# Editing a nanobody against a bacterial GTPase

Target, a bacterial GTPase: MSDKLIFVYNADGGIINMVKDLIHKNVSPETYPCSLCAVTFDNFGMKREWKHFVSQLGREVEFLHRDELEKKYAIKDVPLPAAFIHCMDEEPELWLDSEKMDSCKSLGDLKNLVTSNLN

Starting nanobody, numbered sequentially along the chain: EVQLVESGGGLVQTGDSLRLSCAASGSTTSGHPMAWFRQAPGKQRELVARVNPDGSADYADFAKVRFTISRDTAKQTVYLQMSSLRPEDTAVYYCAVAGDFDSYWGQGTQVTVSS

This is the structural model for those sequences.
Amino acid sequence: MSDKLIFVYNADGGIINMVKDLIHKNVSPETYPCSLCAVTFDNFGMKREWKHFVSQLGREVEFLHRDELEKKYAIKDVPLPAAFIHCMDEEPELWLDSEKMDSCKSLGDLKNLVTSNLN
Amino acid sequence: EVQLVESGGGLVQTGDSLRLSCAASGSTTSGHPMAWFRQAPGKQRELVARVNPDGSADYADFAKVRFTISRDTAKQTVYLQMSSLRPEDTAVYYCAVAGDFDSYWGQGTQVTVSS
């Protein structure tokens, strides 16, 4: 496969750690500062179910913090979270926008969104 | 990057105590949760205990009474004190630290508890 999938979190490391703490304290996910973290992380790290799912997609997968999209790919002013498809020798293209990503209330929703939009 | 080395495993008798150590090197682990997991033959790896950056700890139900996780930030070391060991505690014990999108794991240390 020549395509790479890029998932961009609306979070830095501090926000990710805050979400892990909120999960530990059983705080309602609706108040979390990172919606994608809310469905893909547990109180230790990224959920093993999510990592396993992405490893089975047959594509390279990259995860970025919110400021790394501009730093690495020179892409600005895209609402986050978002996902991109990156074909060799081209710029990454927006694949899943923040409205679609935020509609996922569970990891299952996210996995279905990804599956429905590949190929 | 972080390298983790577990030690302190071995063969012990039912009722014994054992202290596992995990030394971290490379990047600092402060600000990240660290944990012990275990994996018995034919079973999935399971959390034993986690220590948060603020020093608070969480335990699996089977560990709440008998095991204590602690952390020495100055030495970049996490410990698991295991008491009243039972044969069902027999497993490979792994130390882990969470990064943002990755986690880092040691090679594991075997704990075997004989009847």
């Amino acid at each position: 496969m020549s395509d790479k999938l890029i998932f961009v979190y609306n979070a830095d490391g501090g926000i990710i750690n805050m979400v892990k703490d909120l999960i530990h304290k059983n705080v309602s996910p609706e108040t979390y500062p990172c919606s994608l973290c809310a469905v893909t992380f547990d109180n230790f790290g990224m959920k093993r179910e999510w990592k396993h799912f992405v490893s089975q997609l047959g594509r390279e997968v990259e995860f970025l913090h919110r400021d790394e999209l501009e730093k690495k790919y020179a892409i600005k002013d895209v609402p986050l979270p978002a996902a991109f498809i990156h074909c060799m020798d081209e710029e990454p293209e927006l694949w899943l926008d923040s409205e679609k990503m935020d509609s996922c209330k569970s990891l299952g929703d996210l996995k279905n969104l990804v599956t429905s939009n590949l190929n | 990057e972080v390298q983790l080395v577990e030690s302190g495993g071995g063969l012990v008798q039912t009722g014994d105590s054992l202290r596992l150590s995990c030394a971290a090197s490379g990047s600092t682990t402060s600000g990240h949760p660290m944990a012990w997991f275990r994996q018995a033959p034919g079973k999935q790896r399971e959390l034993v205990a986690r220590v948060n950056p603020d020093g608070s700890a969480d335990y699996a139900d089977f560990a709440k009474v008998r095991f204590t996780i602690s952390r020495d930030t100055a030495k970049q070391t996490v410990y698991l004190q295991m008491s009243s060991l039972r044969p069902e505690d027999t497993a490979v014990y792994y130390c882990a630290v969470a990064g943002d999108f990755d986690s880092y794991w040691g090679q594991g240390t075997q704990v075997t508890v004989s009847s």

All structures and binding outcomes here come from computation rather than measurement.

## D102N

What does D102N do in the binder's CDR3?

Result: The edit is predicted to be tolerated, ranking about level with the starting design, which remains the template. D102 only grazes target K51, whereas the neutral N102 hydrogen-bonds to it, without a clear gain.

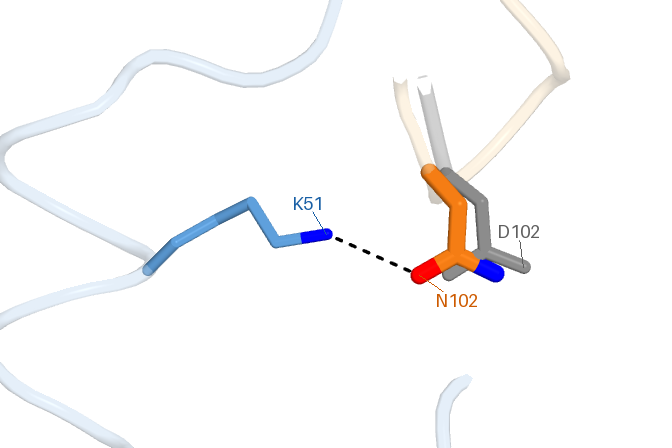
D102N beside target K51, with the old side chain in gray, the new one in orange and the target in blue. Each close-up shows one of several predicted models, with close polar atoms joined by dashes; the description keeps to bonds found in a majority of the models.

## D100Y

How does D100Y, also in CDR3, fare?

Result: It is predicted to be severely damaging. D100 rests against target I16 and H65 and hydrogen-bonds to H65, while the mutant cannot be placed reliably on the target. A bulky ring probably cannot replace this short hydrogen-bonding side chain.

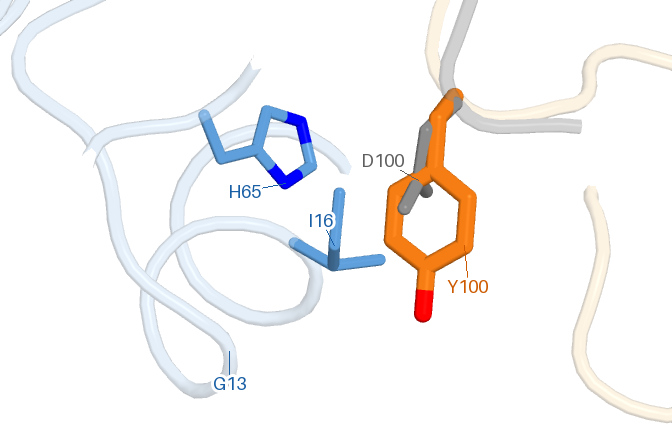
D100Y with target G13, I16 and H65.

## S103T

What happens when S103T adds a methyl group to CDR3?

Result: The ranking is essentially unchanged, and the template stays. S103 brushes target F44 and K51, and T103 only F44. Binder P33 gains contact with target K20 and binder N52 with target H24, while binder R50 and D58 each lose a contact. These shifts may cancel out.

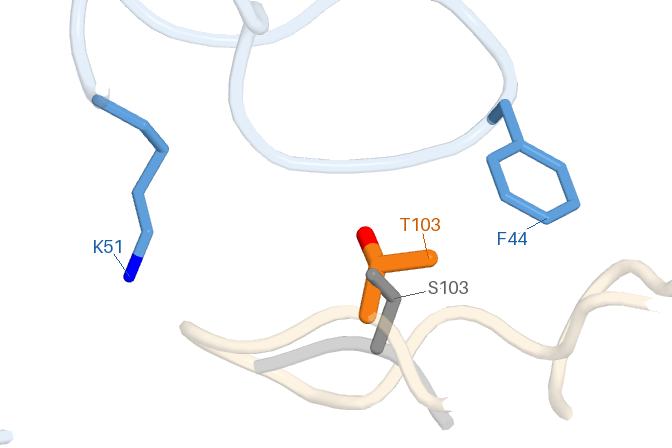
S103T with target F44 and K51.

## P33L

What is the effect of P33L in CDR1?

Result: The mutant ranks better and becomes the template. Both proline and leucine lie against target F44, a loop residue also contacted by binder A35, F37, A96 and A98. The longer leucine may enclose that ring more fully. Binder R50 also gains contact with target H24.

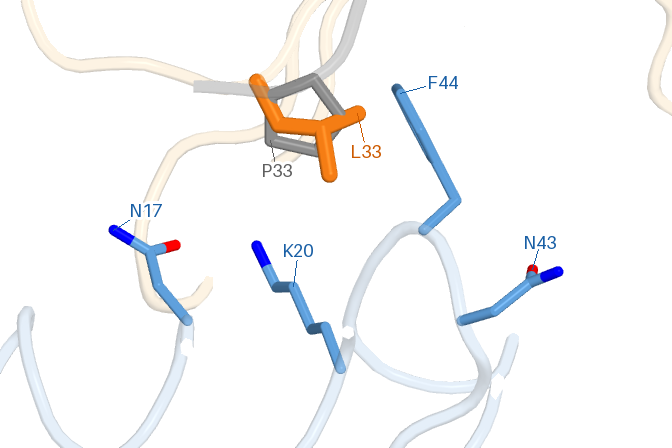
P33L with target N17, K20, N43 and F44.

## L33D

How does L33D, putting a charge at the same position, compare?

Result: The modelled interaction gets weaker, so leucine stays. D33 forms a salt bridge with target K20 but gives up the contact with F44. Binder R50 trades its packing on target H24 for a salt bridge with target D21. Nonpolar cover for F44 seems to be worth more than these charge pairs.

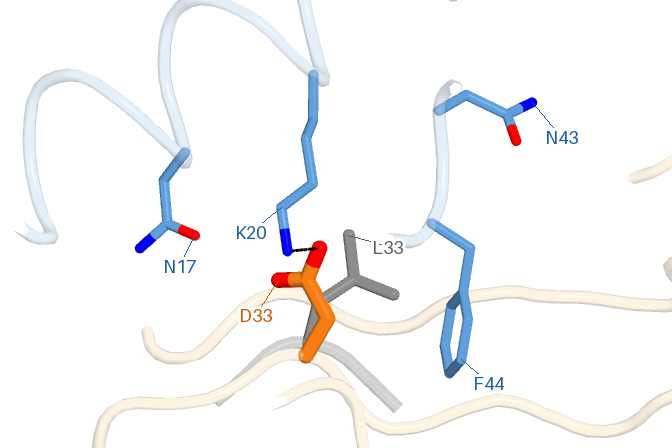
L33D with target N17, K20, N43 and F44.

## A96V+D100L

What comes of the two CDR3 edits A96V+D100L?

Result: The mutant ranks far worse, with no dependable binding mode. In the template, A96 touches target F44 and D100 hydrogen-bonds to target H65. Valine may crowd the ring, and leucine cannot make that bond, but their effects cannot be separated.

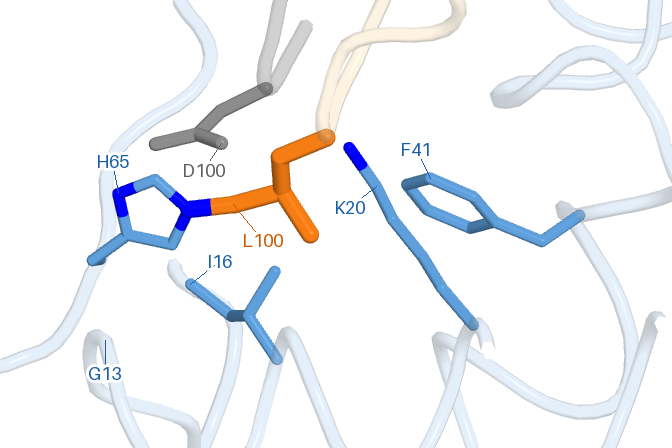
D100L with target G13, I16, K20, F41 and H65.

## D54S

Does D54S in CDR2 make a difference?

Result: It is predicted to be advantageous and joins P33L in the template. Neither aspartate nor serine makes lasting contact with the target, but binder R50 gains a salt bridge with target D21. Removing a negative charge from the loop may free the arginine for that pairing.

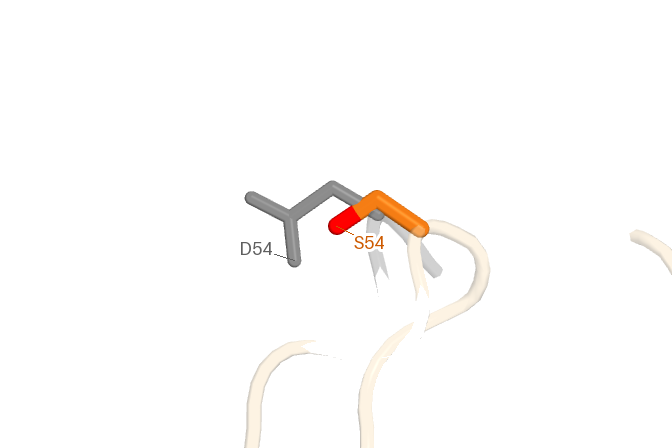
D54S, with no target residue close enough to be drawn.

## F101S

How does the design respond to F101S in CDR3?

Result: The edit is predicted to impair binding severely. F101 nestles among target Y9, I16, F41, M46, F63, L64 and H65, and its backbone hydrogen-bonds to target K51. The mutant has no trustworthy pose, probably because serine leaves this largely hydrophobic pocket empty.

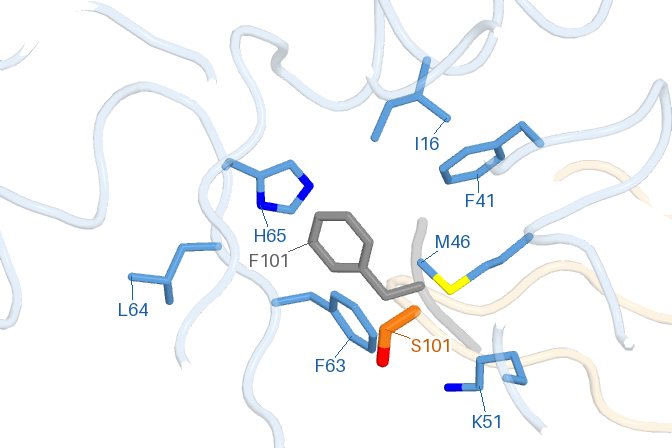
F101S laid onto the earlier design's pose, with target I16, F41, M46, K51, F63, L64 and H65.

## D58N+F101Y

What about D58N+F101Y, spanning CDR2 and CDR3?

Result: This mutant ranks much worse and cannot be positioned with confidence. D58 lies against target H24, near the like charge of target D21, and asparagine removes its charge. Tyrosine adds a hydroxyl to the ring that fills the hydrophobic pocket. Burying that polar group could be costly, though this pair does not isolate it.

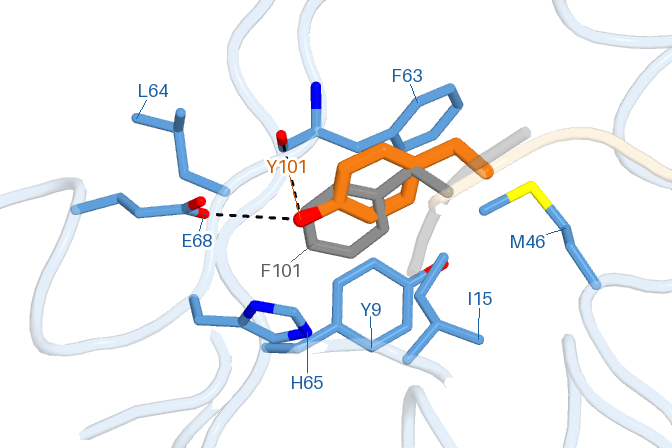
F101Y with target residues including Y9, M46, F63, L64 and H65.

## V97F

Where does V97F, early in CDR3, leave the design?

Result: It is predicted to be highly damaging, and the complex becomes uncertain. V97 hardly reaches target F44, so its contacts explain little. The larger ring may disturb the base of the loop.

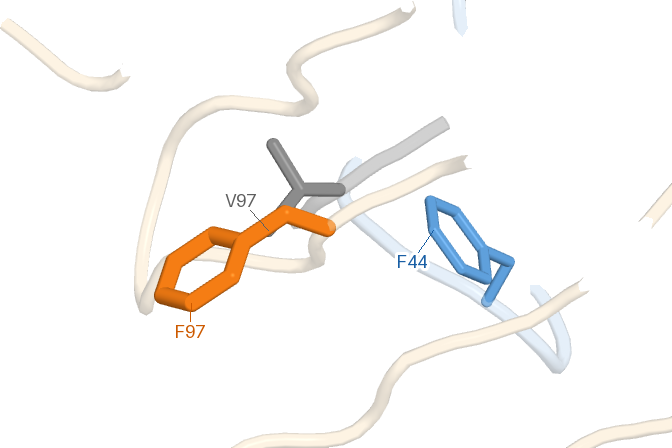
V97F with target F44.

## V97P

And how does V97P behave?

Result: It too ranks far below the template, with no reliable pose. Proline restricts the backbone and removes an amide hydrogen. Both replacements suggest that valine helps position CDR3, despite its marginal contact with target F44.

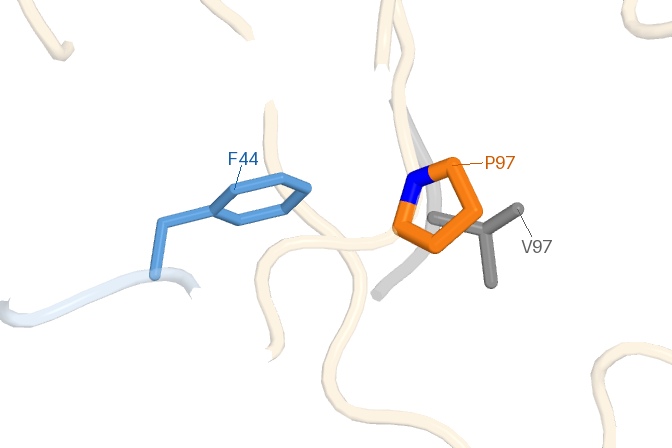
V97P laid onto the earlier design's pose, with target F44.

## R50N

What follows from R50N in CDR2?

Result: The modelled interaction gets much weaker. R50 forms a salt bridge with target D21, lies against H24 and hydrogen-bonds to the backbone of N43. The shorter, neutral N50 merely skims N43, and binder W105 loses contact with target F44. A new backbone hydrogen bond from binder G99 to target K20 apparently cannot make up for arginine's reach and charge.

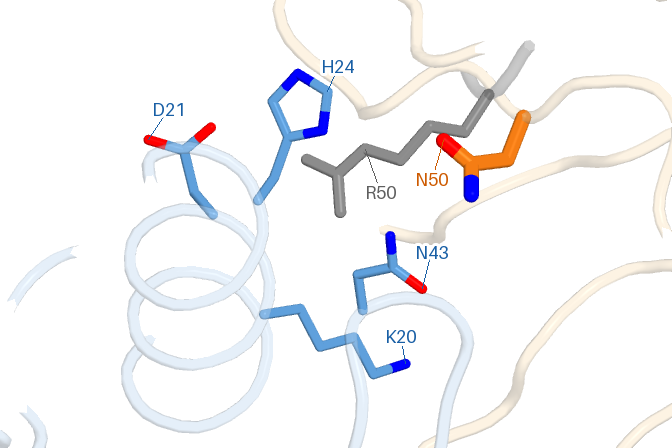
R50N with target K20, D21, H24 and N43.

## A35V+D100F

How does A35V+D100F, in CDR1 and CDR3, turn out?

Result: The pair is predicted to impair binding greatly, leaving no credible pose. A35 sits against target F44, where valine needs more room, and F100 cannot reproduce the hydrogen bond from D100 to target H65. The earlier D100Y makes position 100 a suspect, but A35V may contribute.

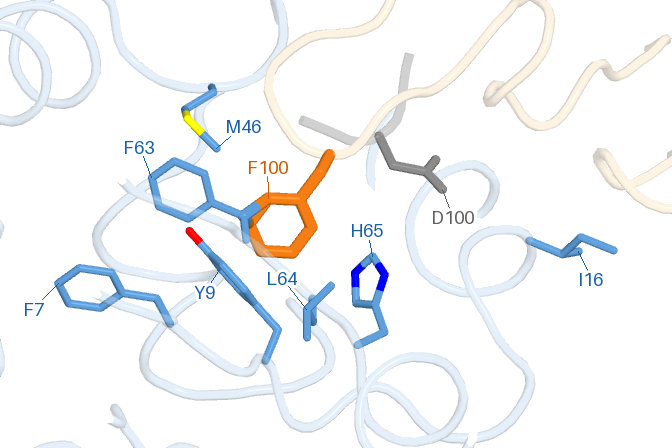
D100F with target residues including Y9, I16, M46, F63 and H65.

## A98V

What does A98V do in CDR3?

Result: The mutant ranks far worse, and its placement is unresolved. A98 contacts target F44 with just a methyl group. The branched valine probably takes up space that the ring needs.

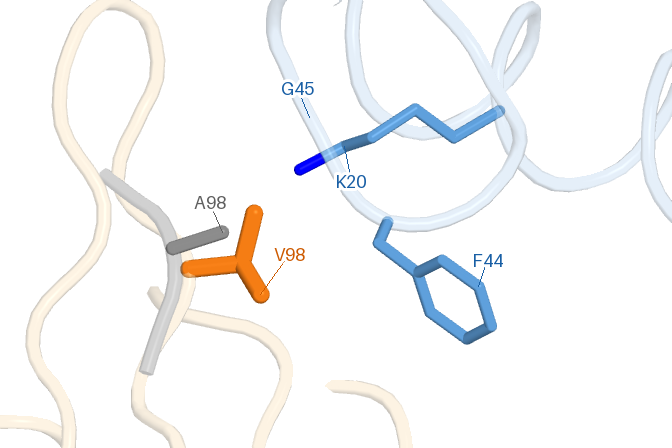
A98V with target K20, F44 and G45.

## D58F+F101T

How does the combination D58F+F101T compare with the template?

Result: It is predicted to be very damaging, with no well-defined complex. A ring replaces the aspartate beside target H24, and a small polar residue replaces the phenylalanine in the target's pocket. Given F101S, the emptied pocket could suffice as an explanation, so the effect of D58F remains unknown.

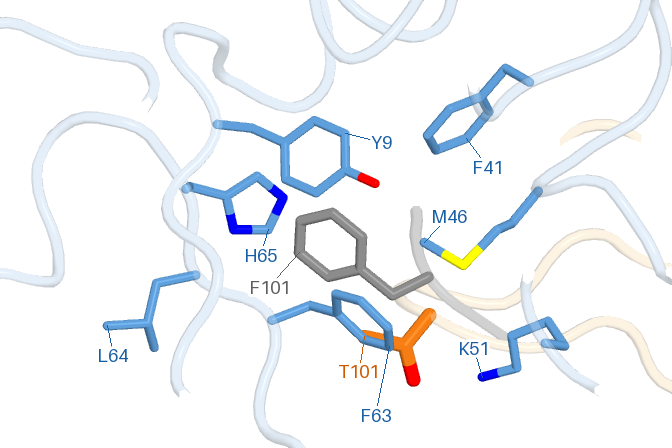
F101T laid onto the earlier design's pose, with target Y9, F41, M46, K51, F63, L64 and H65.

## D102I

What is the outcome of D102I in CDR3?

Result: The mutant ranks worse. Like aspartate, isoleucine only grazes target K51. Binder D58 moves clear of the like charge of target D21 and hydrogen-bonds to H24, but binder W105 loses contact with target F44. Since asparagine is tolerated in the earlier mutant, this position may prefer a polar side chain.

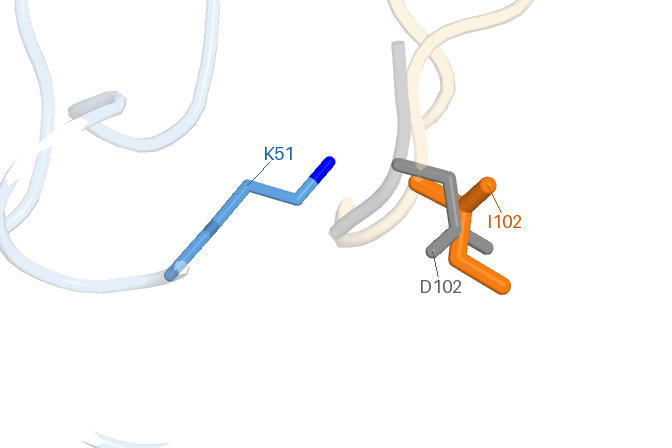
D102I with target K51.

## H32Y+D58N

What does H32Y+D58N, in CDR1 and CDR2, bring?

Result: The pair is predicted to improve binding and is carried forward. Position 32 has no persistent target contact before or after. N58 still lies against target H24, without the like charge near target D21. The backbone of binder Y59 gains a hydrogen bond to H24, and binder S103 gains one to target K51, while binder R50 loses contact with H24.

Relief of repulsion is a plausible reason, but neither edit is tested alone. The presence of D58N here also points to F101Y as the likelier problem in D58N+F101Y.

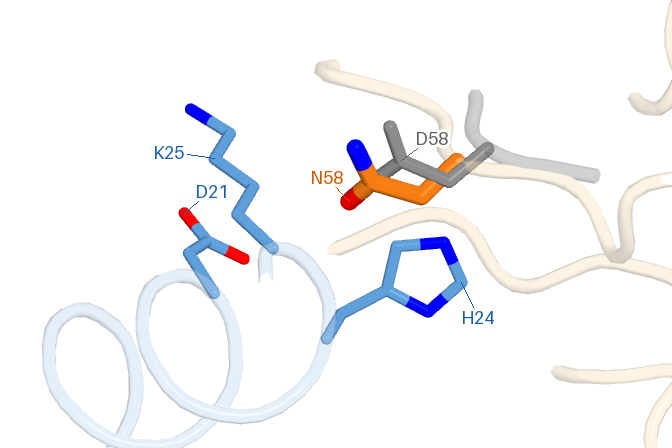
D58N with target D21, H24 and K25.

## The final design

The best design overall carries H32Y+P33L+D54S+D58N. It ranks far better than the start, and its interface is predicted with confidence.

Final sequence: EVQLVESGGGLVQTGDSLRLSCAASGSTTSGYLMAWFRQAPGKQRELVARVNPSGSANYADFAKVRFTISRDTAKQTVYLQMSSLRPEDTAVYYCAVAGDFDSYWGQGTQVTVSS

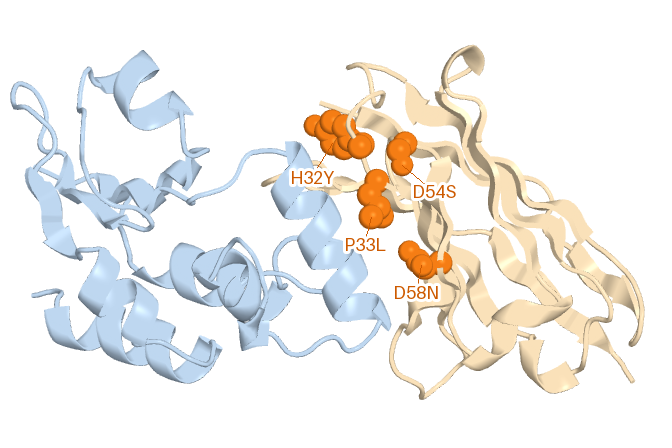
The whole final complex, with the target in pale blue, the binder in pale orange and the side chains that differ from the start as orange spheres.

## What does this target want from a binder?

The predictions favor an interface built on two hydrophobic fits. Target F44 is surrounded by binder L33, A35, F37, A96, A98, S103 and W105, with leucine preferred at 33 and the small alanine at 98. Binder F101, in turn, fills the pocket lined by target Y9, I16, F41, M46, F63, L64 and H65, and every mutant lacking it ranks far worse.

Around these, the models favor a short hydrogen-bonding D100 at target H65 and a long, positive R50 reaching target D21 and the backbone of N43. They also favor neutral serine at binder position 54 and, less certainly, asparagine at 58 beside target H24.

The predictions argue against trading cover of F44 for a salt bridge, shrinking binder F101 or R50, adding bulk at 98 or 100, replacing V97 with phenylalanine or proline, and putting isoleucine at 102.